# Substitutions in a nanobody against a Rheinheimera DUF4440 domain-containing protein

The target is a DUF4440 domain-containing protein from Rheinheimera.

Target sequence: MHTDIIKQQLIALEQLLVQPATRLSVELLNRHLADDFYEIAATGRCFGKADVLERLPTETPPVITQQDFNCNFLADGLAQLTYRATIQRAENESSSYSVRSSLYRYDGEKWQMVFHQGTACEPFDVAEYEAMQEKIELLEELRMAEEQLNAGAGVSNNDARAQVLARINALK

Starting nanobody, numbered sequentially along the chain: QVQLQESGGGLVQAGGSLRLSCAASGSIGSGSFVTWYRQAPGKQREWVATMWPLGQKDYASSVEGRFTLSRDNAKNTVYLQMNSLKPEDTAVYYCNLFRGQRSYWGQGTQVTVSS

The predicted pose of the binder on its target:
């Protein structure tokens, strides 16, 4: 299995686990947390899987942003994912800032989170969601144009591809 | 903003089949999760199935082997093929698109399975 594909899968899994809908779903949480899952919150409180499965579905999900992912493979079937996060628990409260570390273990079929820790940190610049969305949309437009050219369907797509590339360069 | 529209619900006899569609107004793309949830009257919303950004598919244990996800990138649509339907599958089915840090929901489509 390619290391870059595994990194993409683990980042996707971390992103899945902070989604409000996932945090309200006992079955999704149970599937993606290891049975021996353990968490050290930024406040120093400690939780196991049973506490998470009981507590999260009854809480109002916070608004969480994640950026600056890094993935290190510590051993076969063991990876560490780190990133910076903001958490806002209510509209009238300020966001907290933290550095996060998650350990993932492969059991031969799937990766599960086995450990998560947050550490409070100084504020940082939150990545602009709108600029990131525009870049994602432009890259998808480019990929679709390339697929059409490869299929022989898109004689006019060269102009569209050039326009997308020009827009990507303007974002630099 | 992405808008989602579910369709394909209806009334069907137990043992029958339906195909639900979740159509997006913009590209679903390879960087998105598409998840089906369902909610029966008086119950909490329940996870049904997830299509991952790279095309992996996960199913809840209650539907595995009976429900199948697929997608049509040209139409920006994800399908949920539901076979061997049971009265317990009766619910409003919701499609969720998650891309980046944003979640988009459809309005839901009713599935009713008569015994």
């Amino acid at each position: 299995m390619h290391t870059d594909i595994i990194k993409q899968q683990l980042i996707a899994l971390e992103q899945l686990l902070v989604q409000p809908a996932t945090r309200l779903s006992v079955e999704l949480l149970n599937r993606h947390l290891a049975d021996d899952f353990y968490e050290i919150a930024a406040t120093g409180r400690c939780f196991g899987k049973a506490d998470v499965l009981e507590r999260l579905p009854t809480e109002t999900p916070p608004v969480i942003t994640q950026q600056d992912f890094n993935c290190n493979f510590l051993a076969d079937g063991l990876a560490q994912l780190t990133y910076r996060a903001t958490i806002q628990r209510a509209e009238n409260e300020s966001s907290s800032y933290s550095v996060r570390s998650s350990l993932y273990r492969y059991d031969g079929e799937k990766w599960q989170m086995v450990f998560h820790q947050g550490t409070a940190c100084e504020p940082f610049d939150v990545a602009e969601y709108e600029a990131m969305q525009e870049k994602i949309e432009l890259l998808e437009e480019l990929r679709m144009a390339e697929e059409q050219l490869n299929a022989g369907a898109g004689v006019s797509n060269n102009d569209a591809r050039a326009q997308v590339l020009a827009r990507i360069n303007a974002l630099k | 903003q992405v808008q989602l529209q579910e369709s394909g619900g209806g009334l069907v006899q137990a043992g029958g089949s339906l195909r639900l569609s979740c159509a997006a107004s913009g590209s679903i793309g390879s960087g998105s999760f598409v998840t089906w949830y369902r909610q029966a009257p008086g119950k909490q919303r329940e996870w049904v199935a997830t299509m991952w950004p790279l095309g992996q598919k996960d199913y809840a244990s209650s539907v595995e082997g009976r429900f199948t996800l697929s997608r049509d990138n040209a139409k920006n649509t994800v399908y949920l093929q539901m076979n061997s339907l049971k009265p317990e599958d009766t619910a409003v089915y919701y499609c969720n698109l998650f891309r980046g840090q944003r979640s988009y929901w459809g309005q839901g489509t009713q599935v009713t399975v008569s015994s």

All structures and binding outcomes described here are computational predictions, and none comes from an experiment.

## Ser30 to Tyr and Arg99 to Phe

The starting nanobody is the first template, the best design so far against which a mutant is judged. Its Ser30, in CDR1, grazes target Glu140 and becomes Tyr. Arg99, in CDR3, lightly touches target Tyr129, Gln133, Ile136 and Glu137 and becomes Phe. The modelled interface is essentially unchanged, and the template stays. Tyr30 packs against Glu140 and Phe99 against Gln133, apparently to little net effect.

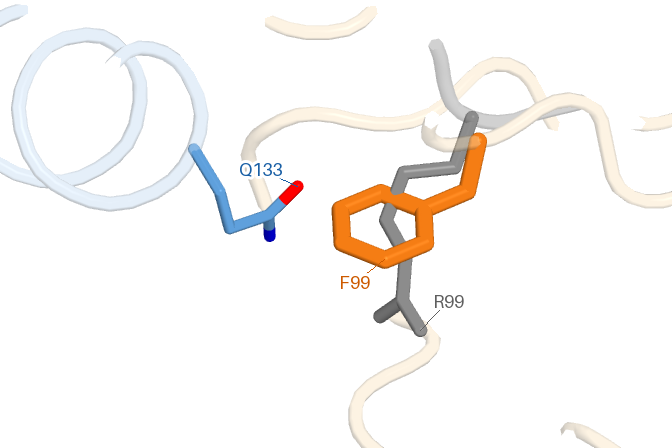
Arg99 to Phe near target Gln133, with the old binder overlaid on the new pose; old side chains are gray, new ones orange and target residues blue. Here and below, any dashes link polar atoms that lie close in one sampled model; only those that persist from model to model count as bonds in the text.

## Gln101 to Leu

Leu replaces CDR3 Gln101, which rests on target Thr65 and Tyr129 and hydrogen-bonds to the backbone of Gln66. The modelled interface deteriorates. The mutant cannot be placed reliably, but a leucine side chain cannot form that hydrogen bond, which may explain the loss.

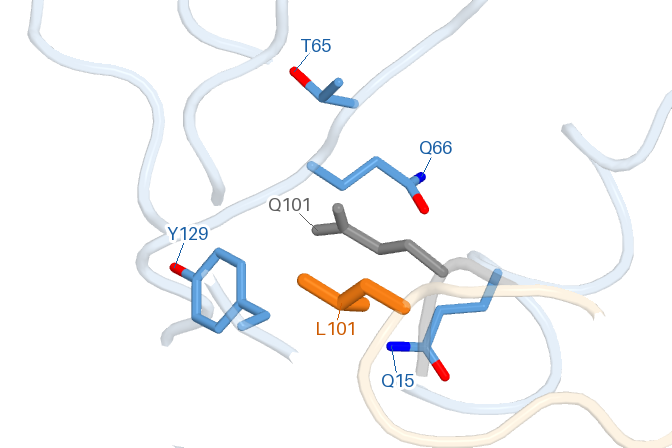
Gln101 to Leu, with target Gln15, Thr65, Gln66 and Tyr129.

## Asp58 to Gly and Asn96 to His

Asp58 in CDR2, which lies against target Arg31, becomes Gly, while Asn96 in CDR3, just touching target Gln19, becomes His. The modelled interface deteriorates sharply, and no dependable pose emerges. Removing a negative charge beside arginine could be costly, as could the bulkier histidine.

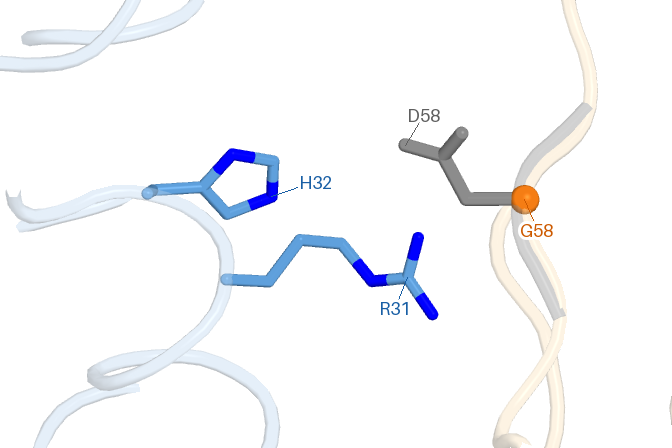
Asp58 to Gly near target Arg31 and His32, with the mutant overlaid on the template's pose.

## Arg99 to Lys and Gln101 to Asn

Lys replaces Arg99, loosely in touch with the target between Tyr129 and Glu137, and Asn replaces Gln101, the partner of the target's Gln66 backbone. Although both substitutions conserve chemistry, the modelled interface deteriorates. The pose is too uncertain for contacts to explain why.

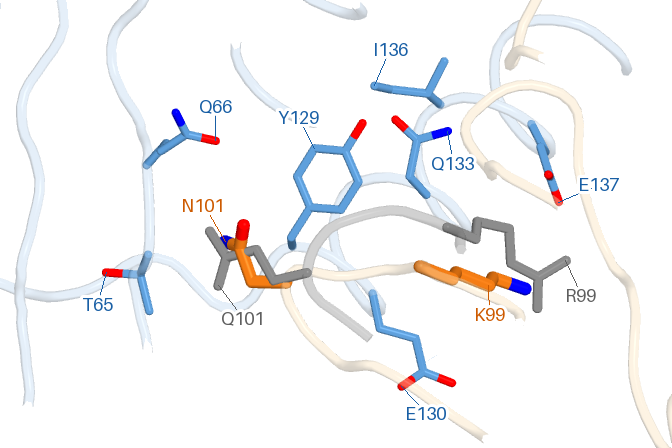
Arg99 to Lys and Gln101 to Asn, with target residues including Thr65, Gln66, Tyr129 and Gln133.

## Ser30 to Lys and Tyr104 to Phe

Ser30, at the edge of target Glu140, becomes Lys, and CDR3 Tyr104, which has no stable contact, becomes Phe. The modelled interface holds level, so neither is kept. Lys30 finds no lasting partner and Phe104 only brushes target Glu137, suggesting that both positions are peripheral here.

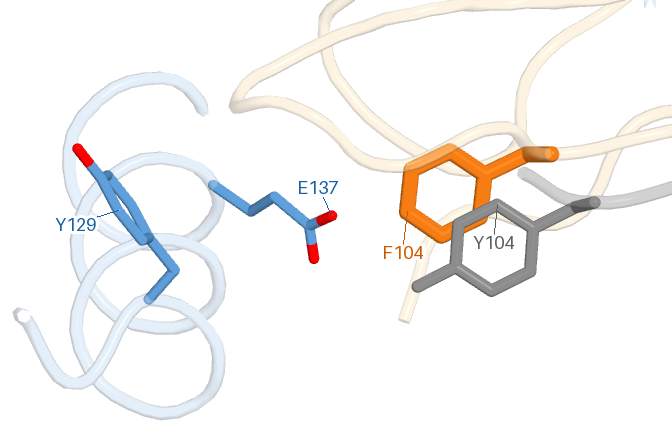
Tyr104 to Phe, with target Tyr129 and Glu137.

## Leu54 to Phe and Phe98 to Pro

This mutant puts Phe in place of CDR2 Leu54, which contacts target Ile5, and Pro in place of CDR3 Phe98, which sits on target Gln15 and Gln19. The modelled interface deteriorates, leaving the binder's placement uncertain. Proline may distort CDR3, although the ring at position 54 could also contribute.

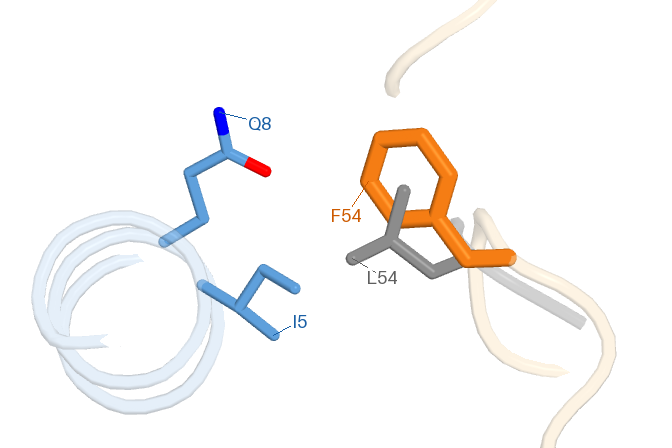
Leu54 to Phe near target Ile5 and Gln8, with the mutant overlaid on the template's pose.

## Arg102 to Lys

Arg102 in CDR3 leans on target Tyr129 and forms a salt bridge with Glu130. With Lys in its place, the modelled interface is about the same, and the template stands. Lys102 makes no persistent contact, so the salt bridge seems dispensable.

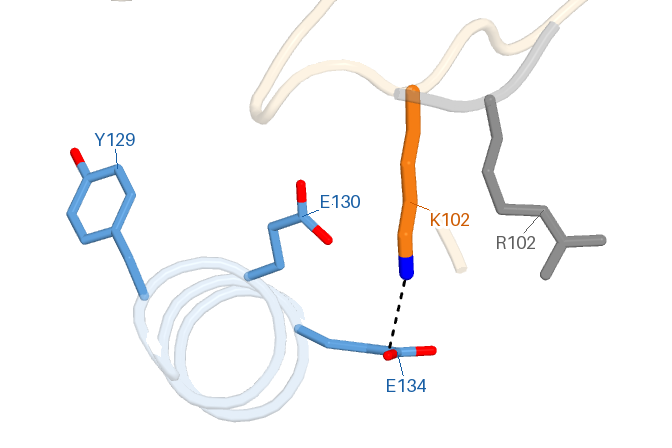
Arg102 to Lys, with target Tyr129, Glu130 and Glu134.

## Arg102 to Glu

Substituting Glu for the same arginine reverses the charge facing target Glu130. Again the modelled interface hardly changes, and Arg is retained. Glu102 has no stable partner, and probably avoids repulsion by turning toward solvent.

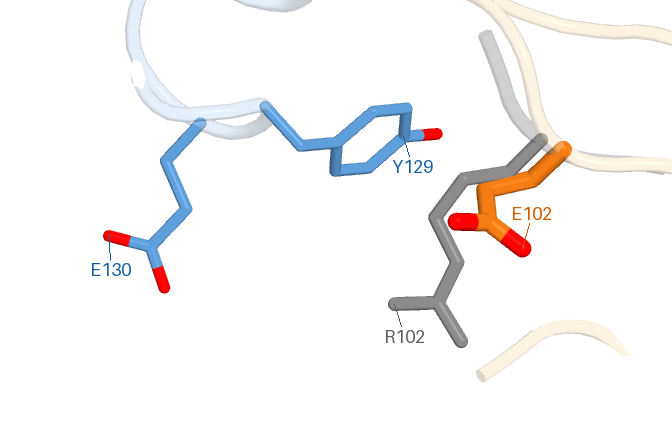
Arg102 to Glu, with target Tyr129 and Glu130.

## Phe98 to Leu

Phe98, whose ring lies on target Gln15 and Gln19, becomes Leu. The modelled interface improves greatly, and this mutant becomes the template. Leu98 keeps Gln19 and reaches the target's hydrophobic Leu16. Elsewhere, binder Phe33 gains target Leu13, and binder Leu54 gains target Gln9. In this setting, leucine probably lets the loops settle better along the target helix.

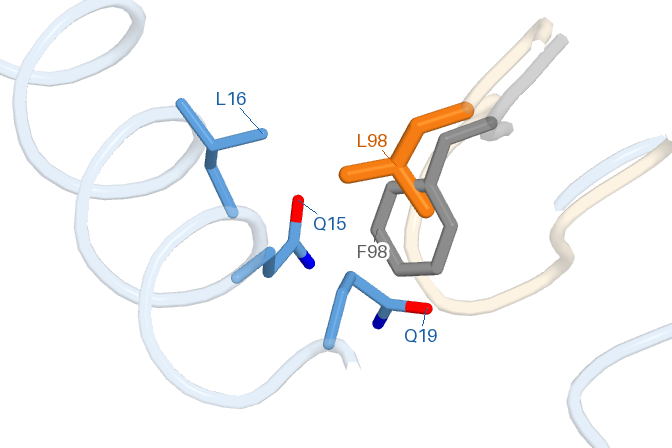
Phe98 to Leu, with target Gln15, Leu16 and Gln19.

## Ser30 to Gly and Tyr59 to Lys

Ser30 becomes Gly and CDR2 Tyr59 becomes Lys; neither consistently touches the target in the new template. The modelled interface deteriorates. Gly30 remains out of contact, while the Lys59 backbone hydrogen-bonds to target Arg31, so the contacts do not account for the decline.

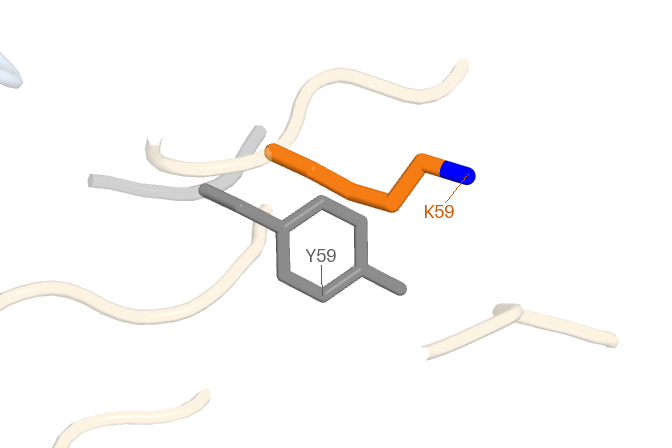
Tyr59 to Lys, with no target residue near enough to draw.

## Leu54 to Tyr and Leu98 to Ile

Tyr replaces Leu54, now against target Gln9, and Ile replaces Leu98, against target Leu16 and Gln19. A large deterioration of the modelled interface follows. Tyr54 touches both Ile5 and Gln9 of the target, but Ile98 keeps only Gln19. Branching next to the backbone may fit poorly at 98, or the ring may crowd position 54.

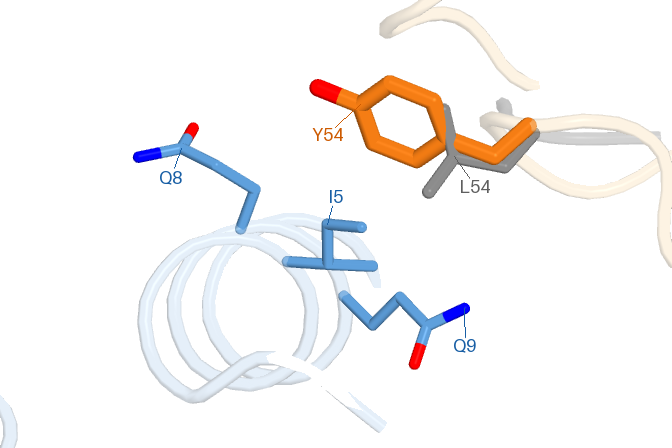
Leu54 to Tyr near target Ile5, Gln8 and Gln9, with the old binder overlaid on the new pose.

## Gly100 to Phe and Ser103 to Gln

In CDR3, Gly100 skims target Gln15 and Tyr129 and becomes Phe, while Ser103 skims target Gln19 and becomes Gln. The modelled interface deteriorates severely. Yet Phe100 packs against target Gln133, and Gln103 hydrogen-bonds to Gln19. The loop may need glycine's flexibility more than these added contacts, though neither substitution is tested alone.

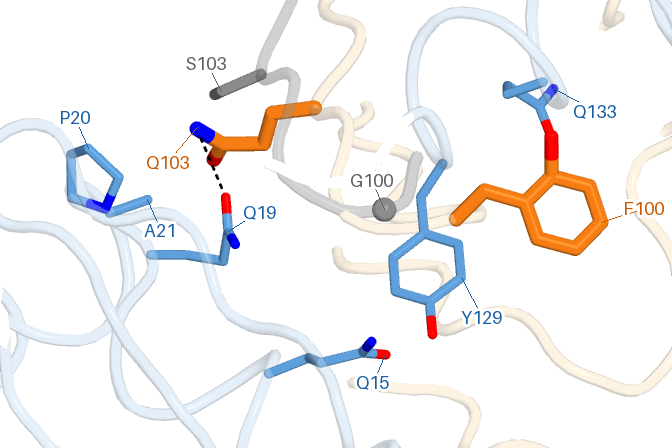
Gly100 to Phe and Ser103 to Gln, with target residues including Gln15, Gln19, Tyr129 and Gln133.

## Asp58 to Glu and Gln101 to Asn

Asp58, beside target Arg31, lengthens to Glu. Gln101, which touches target Gln15 and Thr65 and hydrogen-bonds with Gln66 and Tyr129, shortens to Asn. The modelled interface improves, and both substitutions join the template.

Glu58 hydrogen-bonds to target His32, while Asn101 keeps Thr65 and bonds to both the backbone and side chain of Gln66. The contacts gained earlier with target Leu13 and Gln9 disappear. Glutamate's longer reach may help, especially as Asn101 previously featured in a poorer mutant, but the credit cannot be divided.

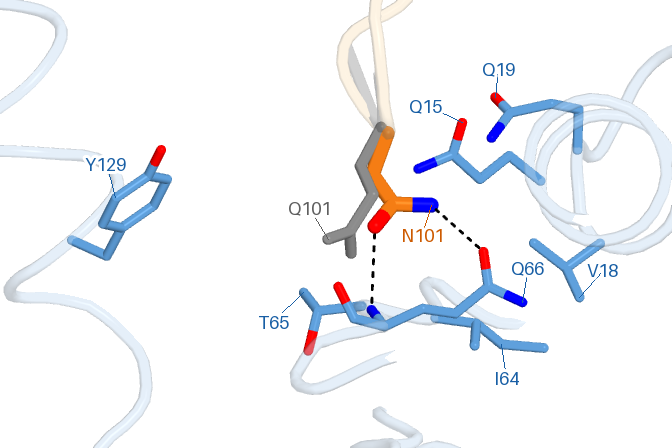
Gln101 to Asn, with target residues including Gln15, Thr65, Gln66 and Tyr129.

## Pro53 to Val and Leu98 to Tyr

Pro53 in CDR2, in faint contact with target Ala12, becomes Val, and Leu98, on target Leu16 and Gln19, becomes Tyr. With this pair the modelled interface deteriorates. Val53 meets target Gln8, and Tyr98 lies on target Gln15 and Gln19. Binder Phe33 and Trp52 gain contacts on that helix, but Trp52 leaves target His32 and Asn101 loses its bond to the Gln66 side chain. Removing proline may loosen CDR2.

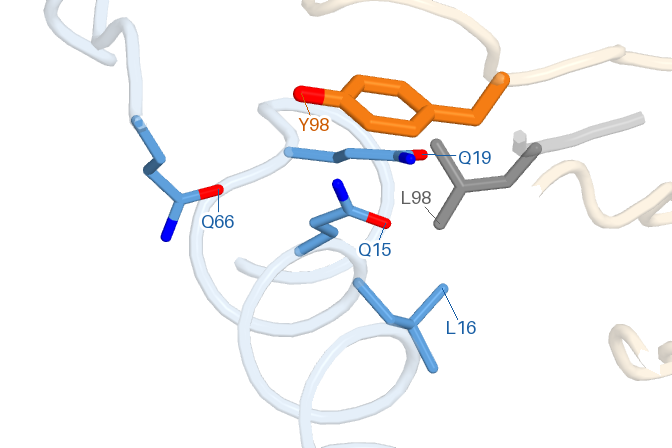
Leu98 to Tyr, with target Gln15, Leu16, Gln19 and Gln66.

## Phe33 to Trp and Gly100 to Leu

Trp replaces CDR1 Phe33, which covers target Ala12 and Leu16, and Leu replaces Gly100, which grazes target Gln15 and Gln19. The modelled interface deteriorates markedly. Trp33 adds target Leu13 and a hydrogen bond to the Ala12 backbone, and Leu100 reaches target Gln133 and Ile136. However, Asn101 loses its hydrogen bonds to target Gln66, perhaps because a side chain at 100 displaces the loop.

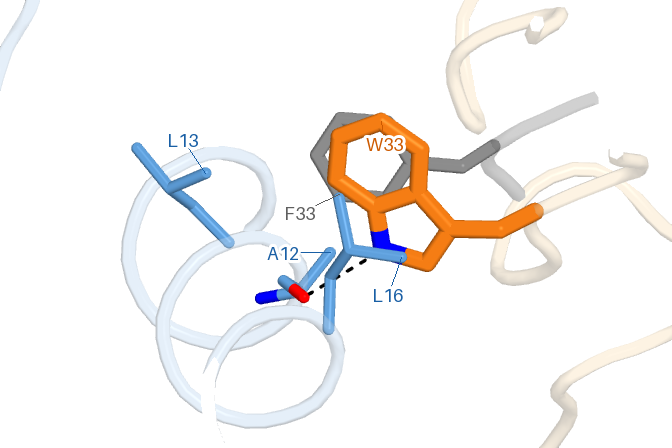
Phe33 to Trp, with target Ala12, Leu13 and Leu16.

## Leu98 to Asn and Gly100 to Glu

Leu98, on target Leu16 and Gln19, becomes Asn, and Gly100, near target Gln15 and Gln19, becomes Glu. The result is a steep deterioration of the modelled interface. The pose shifts, both new residues make only glancing contact, and the Trp52 contact with target His32 and the Asn101 bond to the Gln66 side chain are lost. Reduced packing at 98 and the loss of glycine are both plausible causes.

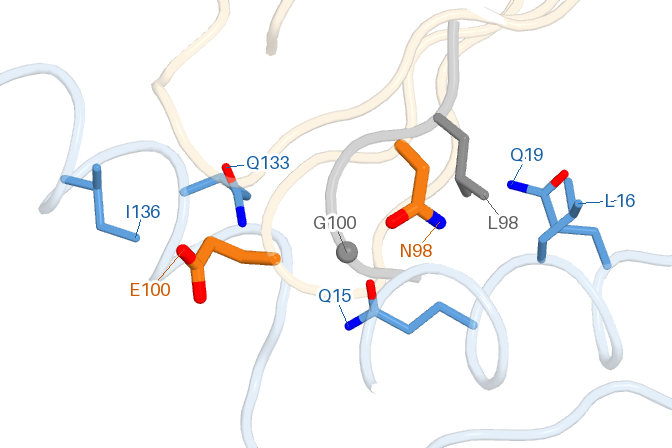
Leu98 to Asn and Gly100 to Glu, with target Gln15, Leu16, Gln19, Gln133 and Ile136.

## Leu54 to Ser and Leu98 to Tyr

Ser replaces Leu54, which now only brushes target Ile5, Gln8 and Gln9, and Tyr replaces Leu98, on target Leu16 and Gln19. The modelled interface improves, making this mutant the template.

Ser54 has no regular contact, and Tyr98 rests on Gln19. In a shifted pose, binder Phe33 gains target Gln15, and binder Trp52 gains target Ala12 and Leu16 while keeping His32, although Asn101 loses its bond to the Gln66 side chain. Since Tyr98 fares worse alongside Val53, its value seems to depend on CDR2, where a small residue at 54 and an intact Pro53 may accommodate the shift.

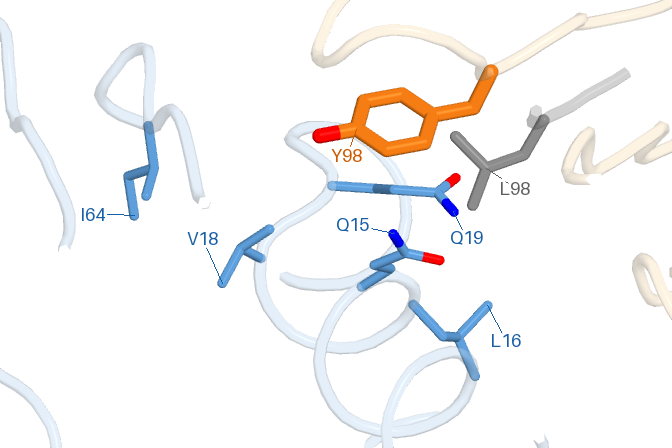
Leu98 to Tyr, with target Gln15, Leu16, Val18, Gln19 and Ile64.

## Ser54, Glu58, Tyr98 and Asn101 together

The best design carries Leu54 to Ser, Asp58 to Glu, Phe98 to Tyr (by way of Leu) and Gln101 to Asn. Its modelled interface is predicted with confidence and is greatly improved over the start.

Final sequence: QVQLQESGGGLVQAGGSLRLSCAASGSIGSGSFVTWYRQAPGKQREWVATMWPSGQKEYASSVEGRFTLSRDNAKNTVYLQMNSLKPEDTAVYYCNLYRGNRSYWGQGTQVTVSS

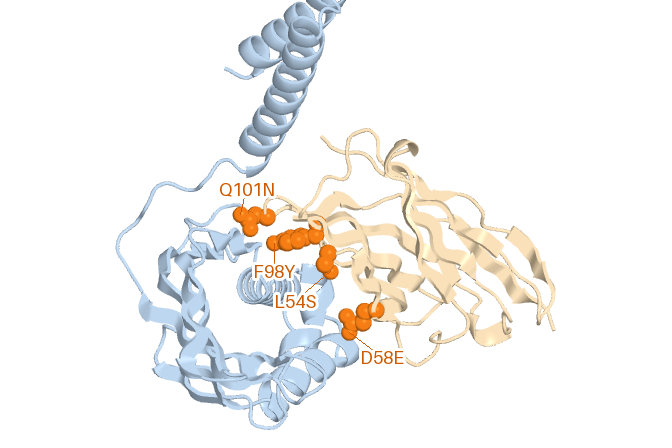
The final complex, with the target pale blue, the binder pale orange and the substituted side chains as orange spheres.

The predictions favor a binder that covers the target helix from Ala12 to Gln19 with aromatic Phe33 and Trp52, plus Leu at 98 or Tyr paired with Ser54. Framework Tyr37 and Trp105 rest on target Ala21, and Trp47 on target Glu27, Leu28 and Arg31, although these three and Trp52 are never varied. Around this core, the favored polar contacts are an acidic Glu58 facing target Arg31 and His32, and an amide at 101 bonded to the target's Gln66 backbone.

Binder positions 102 and 104 appear tolerant of the substitutions tried. The predictions disfavor Leu at 101 and, on the evidence of paired substitutions only, replacement of Gly100 or Pro53, aromatic residues at 54, Gly at 58, and Pro, Ile or Asn at 98. Added contacts toward target Gln133 and Ile136 bring no predicted gain in any mutant that makes them.